How does a nanobody grip a surface where oily and aromatic side chains lie among lysines, polar groups and exposed backbone? Covering the oily parts releases water favorably, but every polar group buried along the way needs a new partner. That is the problem posed by this site on the ribonuclease P protein component.

Target sequence: MLKLKTKSEFLKVYNQGEKHFGYFQLIYFKKNNLNENRLGVVASKKTGNAVCRNKLKRLFRENFRKQDENLKQGYDIVFIAKKNAGEQFKTLSLSMIEKDSVKIFKRAKMFL

Starting nanobody: QVQLQESGGGLVQPGGSLRLSCAASGFTLSDNNMYWVRQAPEKGLEWVSTIISEIDTIYYKDSVKGRFTVSRDNAKNTLYLQMNSLKPEDAAQYYCAKDRPGTRRLGIEYLSRGQGTQVTVSS

The two are predicted to dock like this:
């Protein structure tokens, strides 16, 4: 699983990518020059404490890992936790994140 | 109607400070990604700063990092750019800008901008 690492890589996605809203998450997509997708996961301090943020980031990584084979390749993809996800983090499941992201992937025409 | 109005520009000596304001109307400033961009004479539009509203994170062009600070007053729906330690190369017309709603291609040329405010730095 390839990951975005540098501020510059994230900034290019934020400045040049397509932004799509879900209920729990915001997802950016930006075409890259690779043959694979790269993952970014973000949960800021305004989302919740460290326990909350770590859970949300783990759910995003697990969701991406499960869905990546069904997605178009060659994109930098950044998942950002919304406040709603932080507020409900104790009951939030992978299934809920998956359902939310599937609506976004369909809208963005990201499925193969 | 979406409107952005920049103000606070002027003439300042090198090393001086200015505070730019960007009054927004027709949309909620904290619900949008916001940008500061600038244009010097006979140059293209140059990115200065990006404000990502969902994570309340602010990115700066390397050459202004540590000298420029972006802030917001949500009650006044106003974005600010505090510019300290100004250099001659900072002289430009400064614009605040917002992304367009919904799915779109992003790039500084595609942003909605105001008319700008002039910053002149001379000894």
């Amino acid at each position: 699983m390839l990951k975005l690492k540098t501020k510059s890589e994230f900034l290019k996605v934020y400045n040049q990518g397509e932004k799509h809203f879900g209920y729990f998450q915001l997802i950016y997509f930006k075409k890259n020059n690779l043959n694979e997708n790269r993952l970014g996961v973000v949960a800021s301090k305004k989302t919740g404490n460290a326990v909350c943020r770590n859970k949300l980031k783990r759910l995003f990584r697990e969701n991406f890992r499960k869905q990546d084979e069904n997605l178009k390749q060659g994109y930098d993809i950044v998942f950002i936790a919304k406040k709603n996800a932080g507020e409900q983090f104790k009951t939030l499941s992978l299934s809920m994140i998956e359902k939310d992201s599937v609506k976004i992937f369909k809208r963005a025409k990201m499925f193969l | 109607q979406v409107q952005l109005q920049e103000s606070g520009g002027g003439l300042v000596q090198p090393g001086g400070s200015l505070r730019l304001s960007c009054a927004a109307s027709g949309f909620t400033l904290s619900d949008n990604n916001m940008y500061w961009v600038r244009q010097a004479p006979e140059k293209g539009l140059e990115w200065v700063s990006t404000i990502i509203s969902e994570i309340d994170t602010i990115y700066y062009k390397d050459s202004v990092k540590g000298r420029f600070t972006v802030s917001r007053d949500n009650a006044k729906n106003t974005l600010y750019l505090q510019m300290n330690s100004l250099k001659p190369e900072d002289a430009a017309q400064y614009y605040c800008a917002k992304d367009r709603p919904g799915t779109r291609r992003l790039g500084i040329e595609y942003l909605s901008r105001g008319q700008g405010t002039q910053v002149t730095v001379s000894s």

All structures and binding outcomes here are computed predictions, not measurements. Residues are numbered sequentially along each chain, with no antibody numbering scheme. Every mutation is in the nanobody, and each mutant is compared with the template, the best design so far.

Q: In CDR2, S53 makes a backbone hydrogen bond with target K46, and Y59 rests on target L11 and Y14. What do S53D and Y59N do together?

A: They are predicted to destabilize the complex greatly. No reliable binding pose emerges, and neither mutation can be blamed alone.

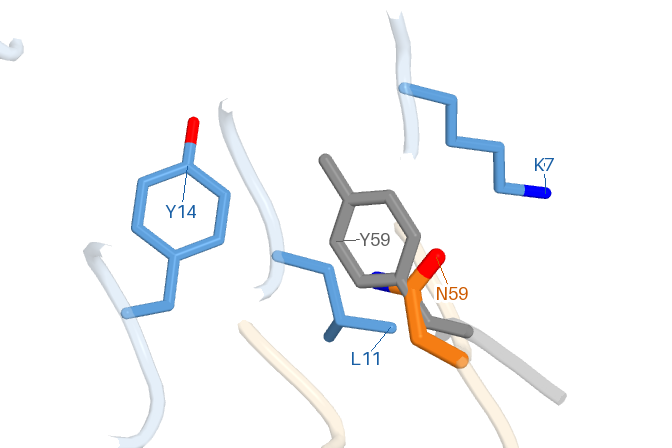
Y59N near target K7, L11 and Y14, with the old side chain gray, the new one orange and target residues blue. Each close-up shows one of several predicted models, with close polar atoms joined by dashes; the text goes by what most predictions agree on, which may be fewer bonds.

Q: R105 in CDR3 has no lasting contact with the target. How does R105Y fare?

A: This mutant is predicted to destabilize the complex. Its placement is uncertain, and the template's contacts do not explain the loss.

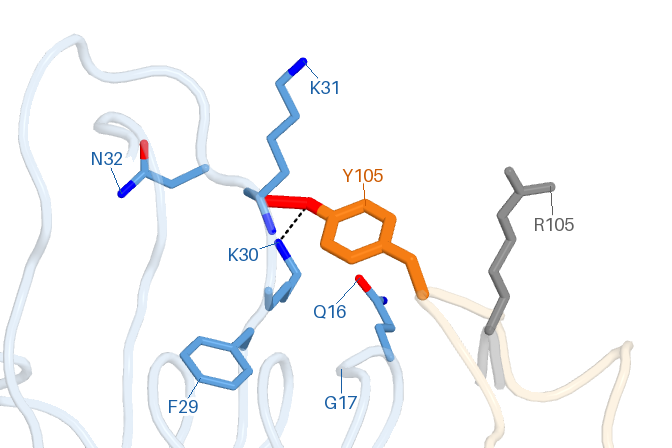
R105Y with target Q16, G17 and F29 through N32.

Q: Also in CDR3, G102 grazes target K19, while T103 brushes target E18 and K19. What about G102D with T103Q?

A: The prediction is a less stable complex, without a dependable pose. Replacing a flexible glycine could strain the loop, though the two effects cannot be separated.

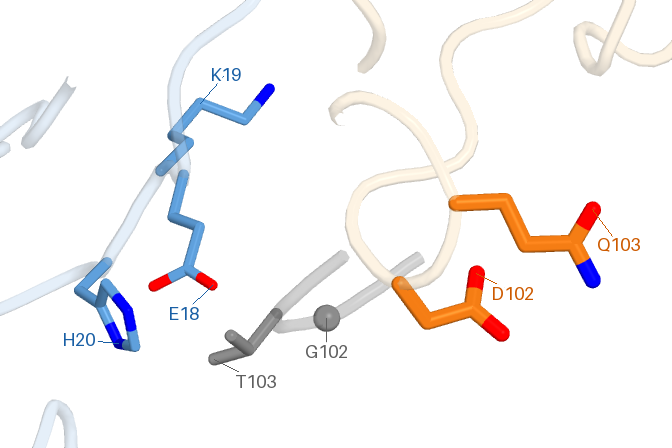
G102D and T103Q overlaid on the template's pose, near target E18, K19 and H20.

Q: N33 in CDR1 hydrogen-bonds to target Y28. What follows from N33W?

A: Strong destabilization is predicted, and the nanobody finds no convincing placement. Tryptophan is probably too bulky for this polar contact.

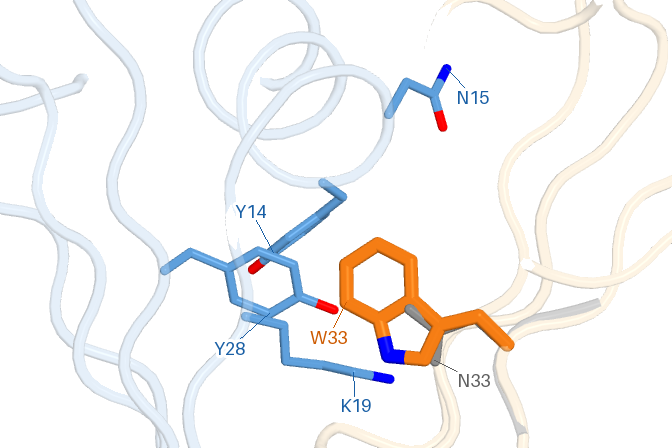
N33W overlaid on the template's pose, near target Y14, N15, K19 and Y28.

Q: E54 in CDR2 lies against target F21 and L26. What does E54I do?

A: It is predicted to stabilize the complex greatly, and this mutant becomes the template. I54 nestles against target L26, I80 and K82, a largely nonpolar patch that probably suits a hydrocarbon better than a carboxylate stripped of water. In CDR3, binder R104 gains a backbone-to-backbone hydrogen bond with target K19 and contact with H20, while approaching the like charge of target R107.

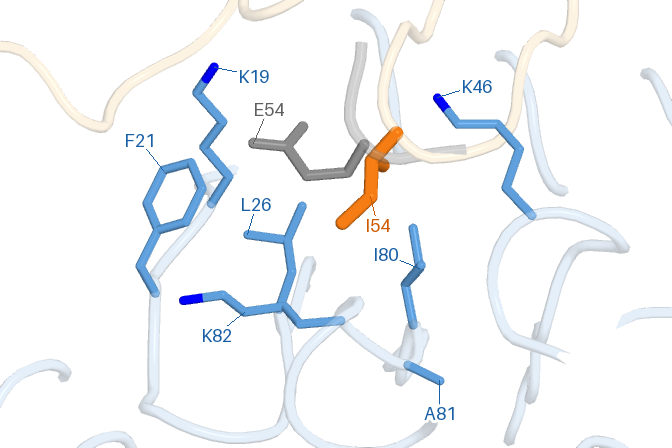
E54I among target F21, L26, I80 and K82.

Q: Besides those contacts, binder R104 hydrogen-bonds to target H20. How does R104K compare?

A: Lysine is predicted to destabilize the complex. It keeps the backbone bond and the packing, and stays near target R107, but loses the hydrogen bond to H20. It may bear the charge repulsion with less compensation.

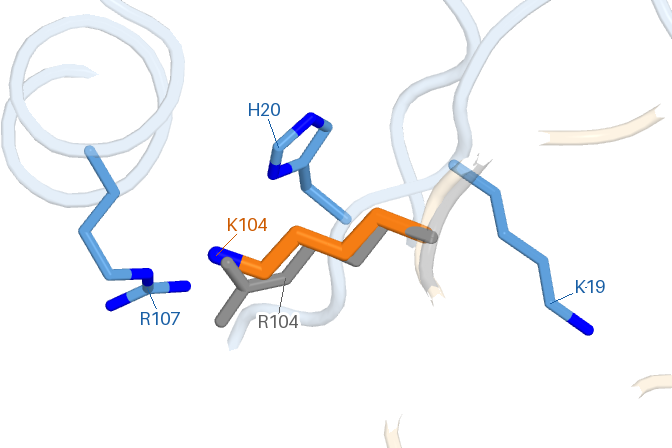
R104K beside target K19, H20 and R107.

Q: What does R104L do at the same spot beside target K19, H20 and R107?

A: Predicted stability is about unchanged, so the template keeps R104. Leucine retains the backbone bond to target K19 and the packing on H20. Shedding the repulsion may offset the missing hydrogen bond to H20.

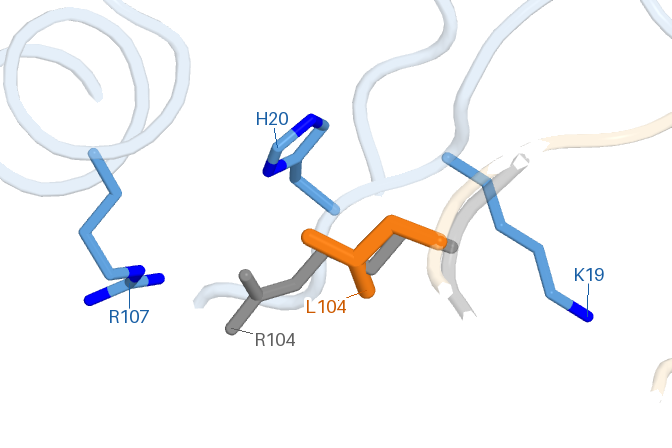
R104L beside target K19, H20 and R107.

Q: T57 in CDR2 makes no consistent target contact. L106 in CDR3 lies along target Q16 through K19 and Y28, pairing backbones with G17. What comes of T57R plus L106T?

A: The pair is predicted to stabilize the complex greatly, and both mutations join the template. T106 keeps the backbone pairing, touches target K19 and adds hydrogen bonds to the backbone of target Y14, Q16 and G17. Binder R105 gains a salt bridge to target E18, and binder D99 packs against target K19. R57 still lacks a steady partner, so the threonine hydroxyl is the likelier cause, though neither mutation is tested alone.

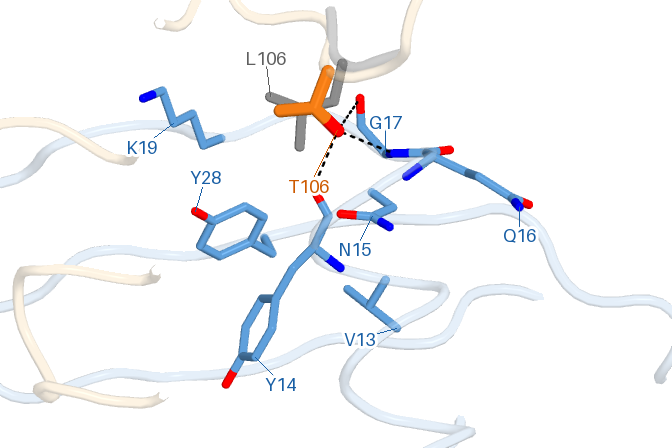
L106T near target Y14, Q16, G17, K19 and Y28.

Q: With T106 bonded to the backbone of target Y14, Q16 and G17, what does T106G do?

A: A large destabilization is predicted. Glycine only skims target N15, Q16 and G17, suggesting that the missing side chain anchors the loop. Binder D56 also loses its salt bridge to target K46, and binder R105 its packing on target E18.

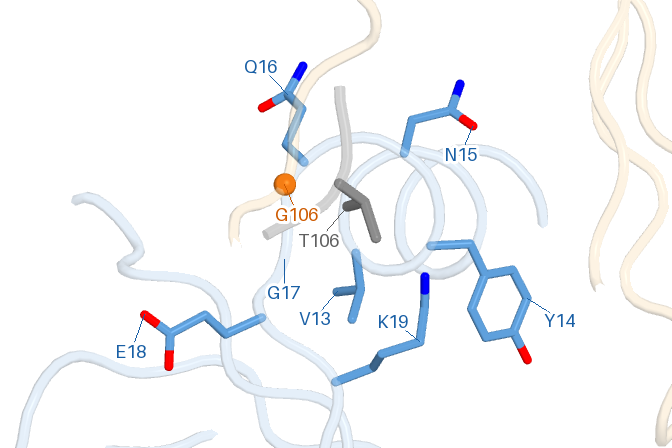
T106G beside target V13 through K19.

Q: And T106Y, against that same stretch of target backbone?

A: This too is predicted to destabilize the complex greatly. Tyrosine lies on target G17 and E18 without threonine's hydrogen bonds, probably because its hydroxyl reaches too far. Binder W47 gains contact with target N15, but the losses include the salt bridge to target K46 and the backbone bond to target K19.

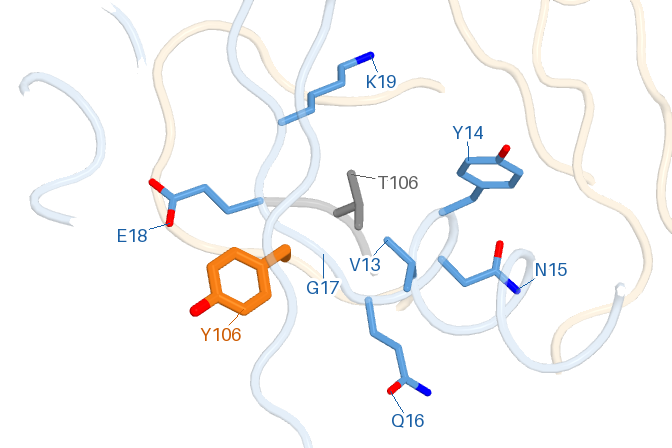
T106Y beside target V13 through K19.

Q: Binder Y59 now leans on the helical target residues K7, L11 and Y14. What is the effect of Y59F?

A: The modelled complex is about as stable as before, and Y59 stays. Phenylalanine touches the same residues, so the hydroxyl appears dispensable.

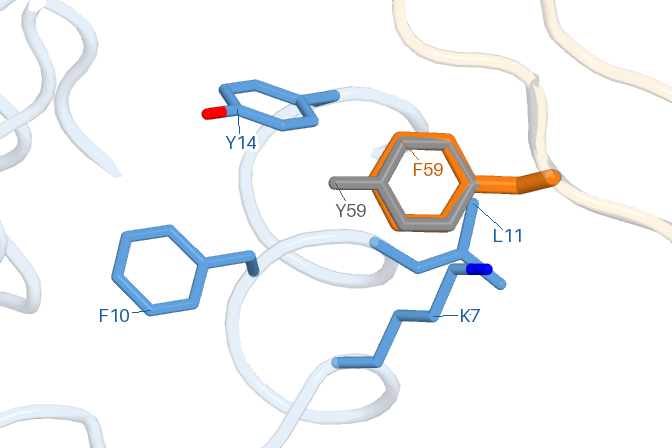
Y59F against target K7, F10, L11 and Y14.

Q: Back at binder N33, the hydrogen-bond partner of target Y28, what does N33D bring?

A: It leaves predicted stability essentially level and is not carried forward. D33 keeps the hydrogen bond and adds a salt bridge to target K19, but binder D99 and R104 stop packing on that lysine. The changes may cancel.

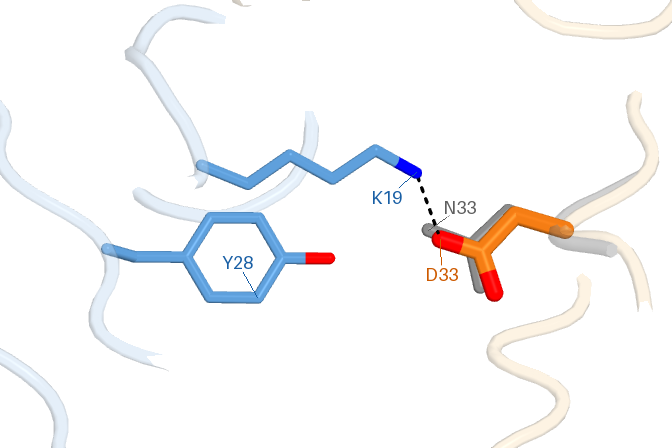
N33D beside target K19 and Y28.

Q: I52 in CDR2 sits against target Y14, and binder R105 forms a salt bridge with target E18. How do I52F and R105Q fare together?

A: They are predicted to destabilize the complex severely, leaving no trustworthy pose. Crowding by the larger ring, loss of the charge pair, or both could be responsible.

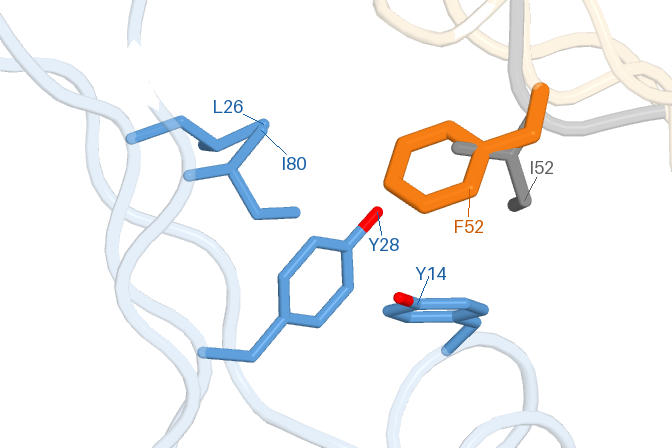
I52F near target Y14, L26, Y28 and I80.

Q: Binder R104 and T106 pair backbones with target K19 and G17, respectively. What happens with R104P and T106P?

A: The computed complex is far less stable. P104 touches target E18, while P106 hardly reaches the surface. Both backbone pairings vanish, along with binder G107's bond to target N15 and the salt bridge to target E18. Proline has no amide hydrogen and restricts backbone shape, which probably disrupts the whole segment.

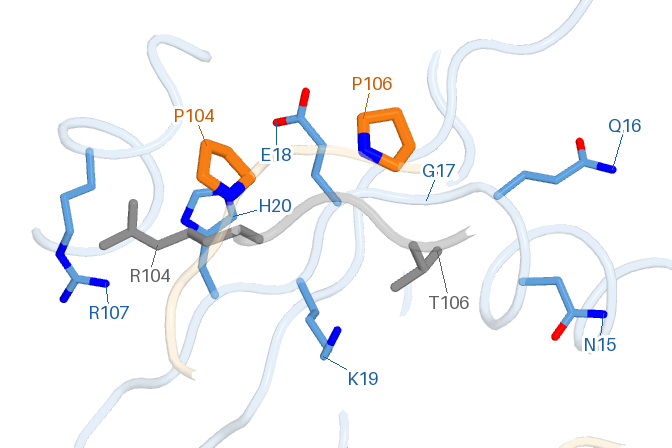
R104P and T106P near target N15 through H20 and R107.

Q: Y35 in CDR1 lightly contacts target N15, and D99 in CDR3 makes a salt bridge with target K19. What about Y35N with D99W?

A: Heavy destabilization is predicted, and the pose is unresolved. Trading a charge partner for a bulky ring is a plausible cause, but Y35N may contribute.

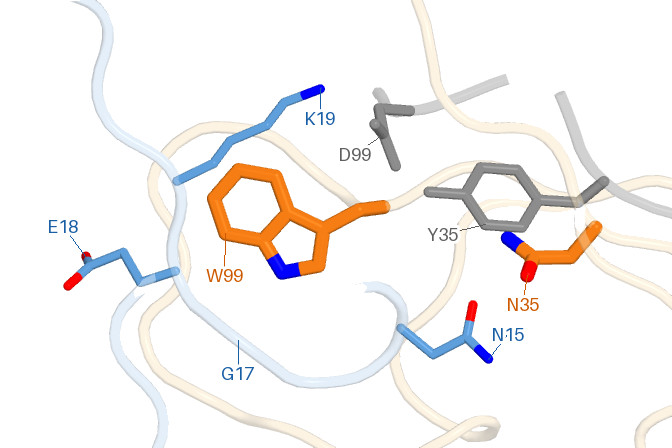
Y35N and D99W near target N15, G17, E18 and K19.

Q: Binder R105 both packs and pairs charges with target E18. What does R105N do?

A: It is predicted to destabilize the complex greatly. N105 has no steady partner. Binder Y35, W47 and P101 gain contacts, but R104 loses its backbone bond to target K19, and binder I55 leaves target Y14. The salt bridge probably matters, although R105Y is unfavorable in a template without it, so arginine may also support the loop's shape.

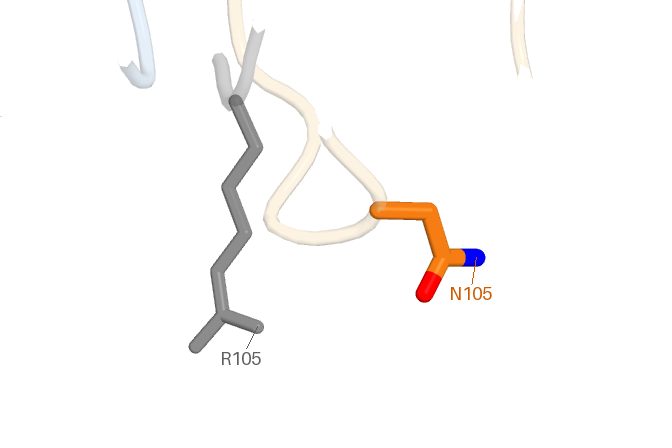
R105N with the template overlaid on the mutant's pose, and no target residue near enough to draw.

Q: How does Y59M fare where the binder's tyrosine meets target K7, L11 and Y14?

A: Methionine is predicted to destabilize the complex sharply. It still reaches target L11 and Y14 but misses K7, and binder I55 loses contact with target Y14. Since phenylalanine is tolerated, a flat, rigid ring seems to be what counts.

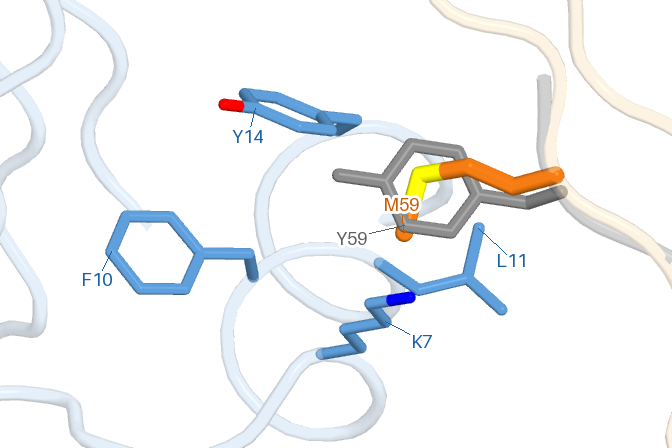
Y59M against target K7, F10, L11 and Y14.

Q: Binder I54 touches target L26, I80 and K82, while binder R104 engages target K19, H20 and R107. What do I54W and R104Q do?

A: Together they are predicted to destabilize the complex. W54 keeps target L26 and I80 but exchanges K82 for F21. Q104 keeps the backbone bond and still touches target H20, without hydrogen-bonding to it. Either change could account for the loss.

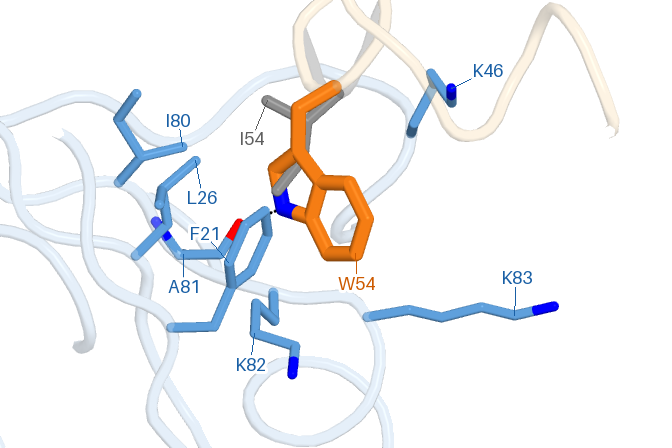
I54W among target F21, L26, I80 and K82.

The best design carries E54I, T57R and L106T, and is predicted to form a far more stable complex than the starting nanobody.

Final nanobody: QVQLQESGGGLVQPGGSLRLSCAASGFTLSDNNMYWVRQAPEKGLEWVSTIISIIDRIYYKDSVKGRFTVSRDNAKNTLYLQMNSLKPEDAAQYYCAKDRPGTRRTGIEYLSRGQGTQVTVSS

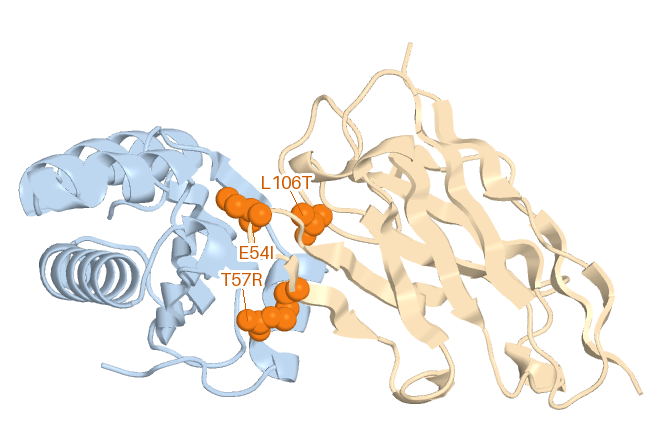
The whole final complex, with the target pale blue, the binder pale orange and the side chains changed from the start as orange spheres.

For this target, the predictions favor nonpolar packing from CDR2 combined with hydrogen bonding from CDR3. In CDR2, that means isoleucine at 54 against target L26, I80 and K82, and an aromatic ring at 59, tyrosine or phenylalanine, on the target helix. Binder I52 and I55 cover target Y14, while binder D56 pairs with target K46.

In CDR3, the models favor a backbone free to pair with target K19, G17 and N15 through positions 104, 106 and 107. Threonine suits 106, where its hydroxyl can reach the target backbone, and arginine suits 105, opposite target E18. Position 104 accepts arginine or leucine. Nearby, binder D99 supplies a negative charge for target K19, and asparagine or aspartate at 33 serves target Y28.

The predictions argue against glutamate at 54, tryptophan at 33, methionine at 59, lysine at 104, asparagine or tyrosine at 105, glycine or tyrosine at 106, and prolines placed together at 104 and 106.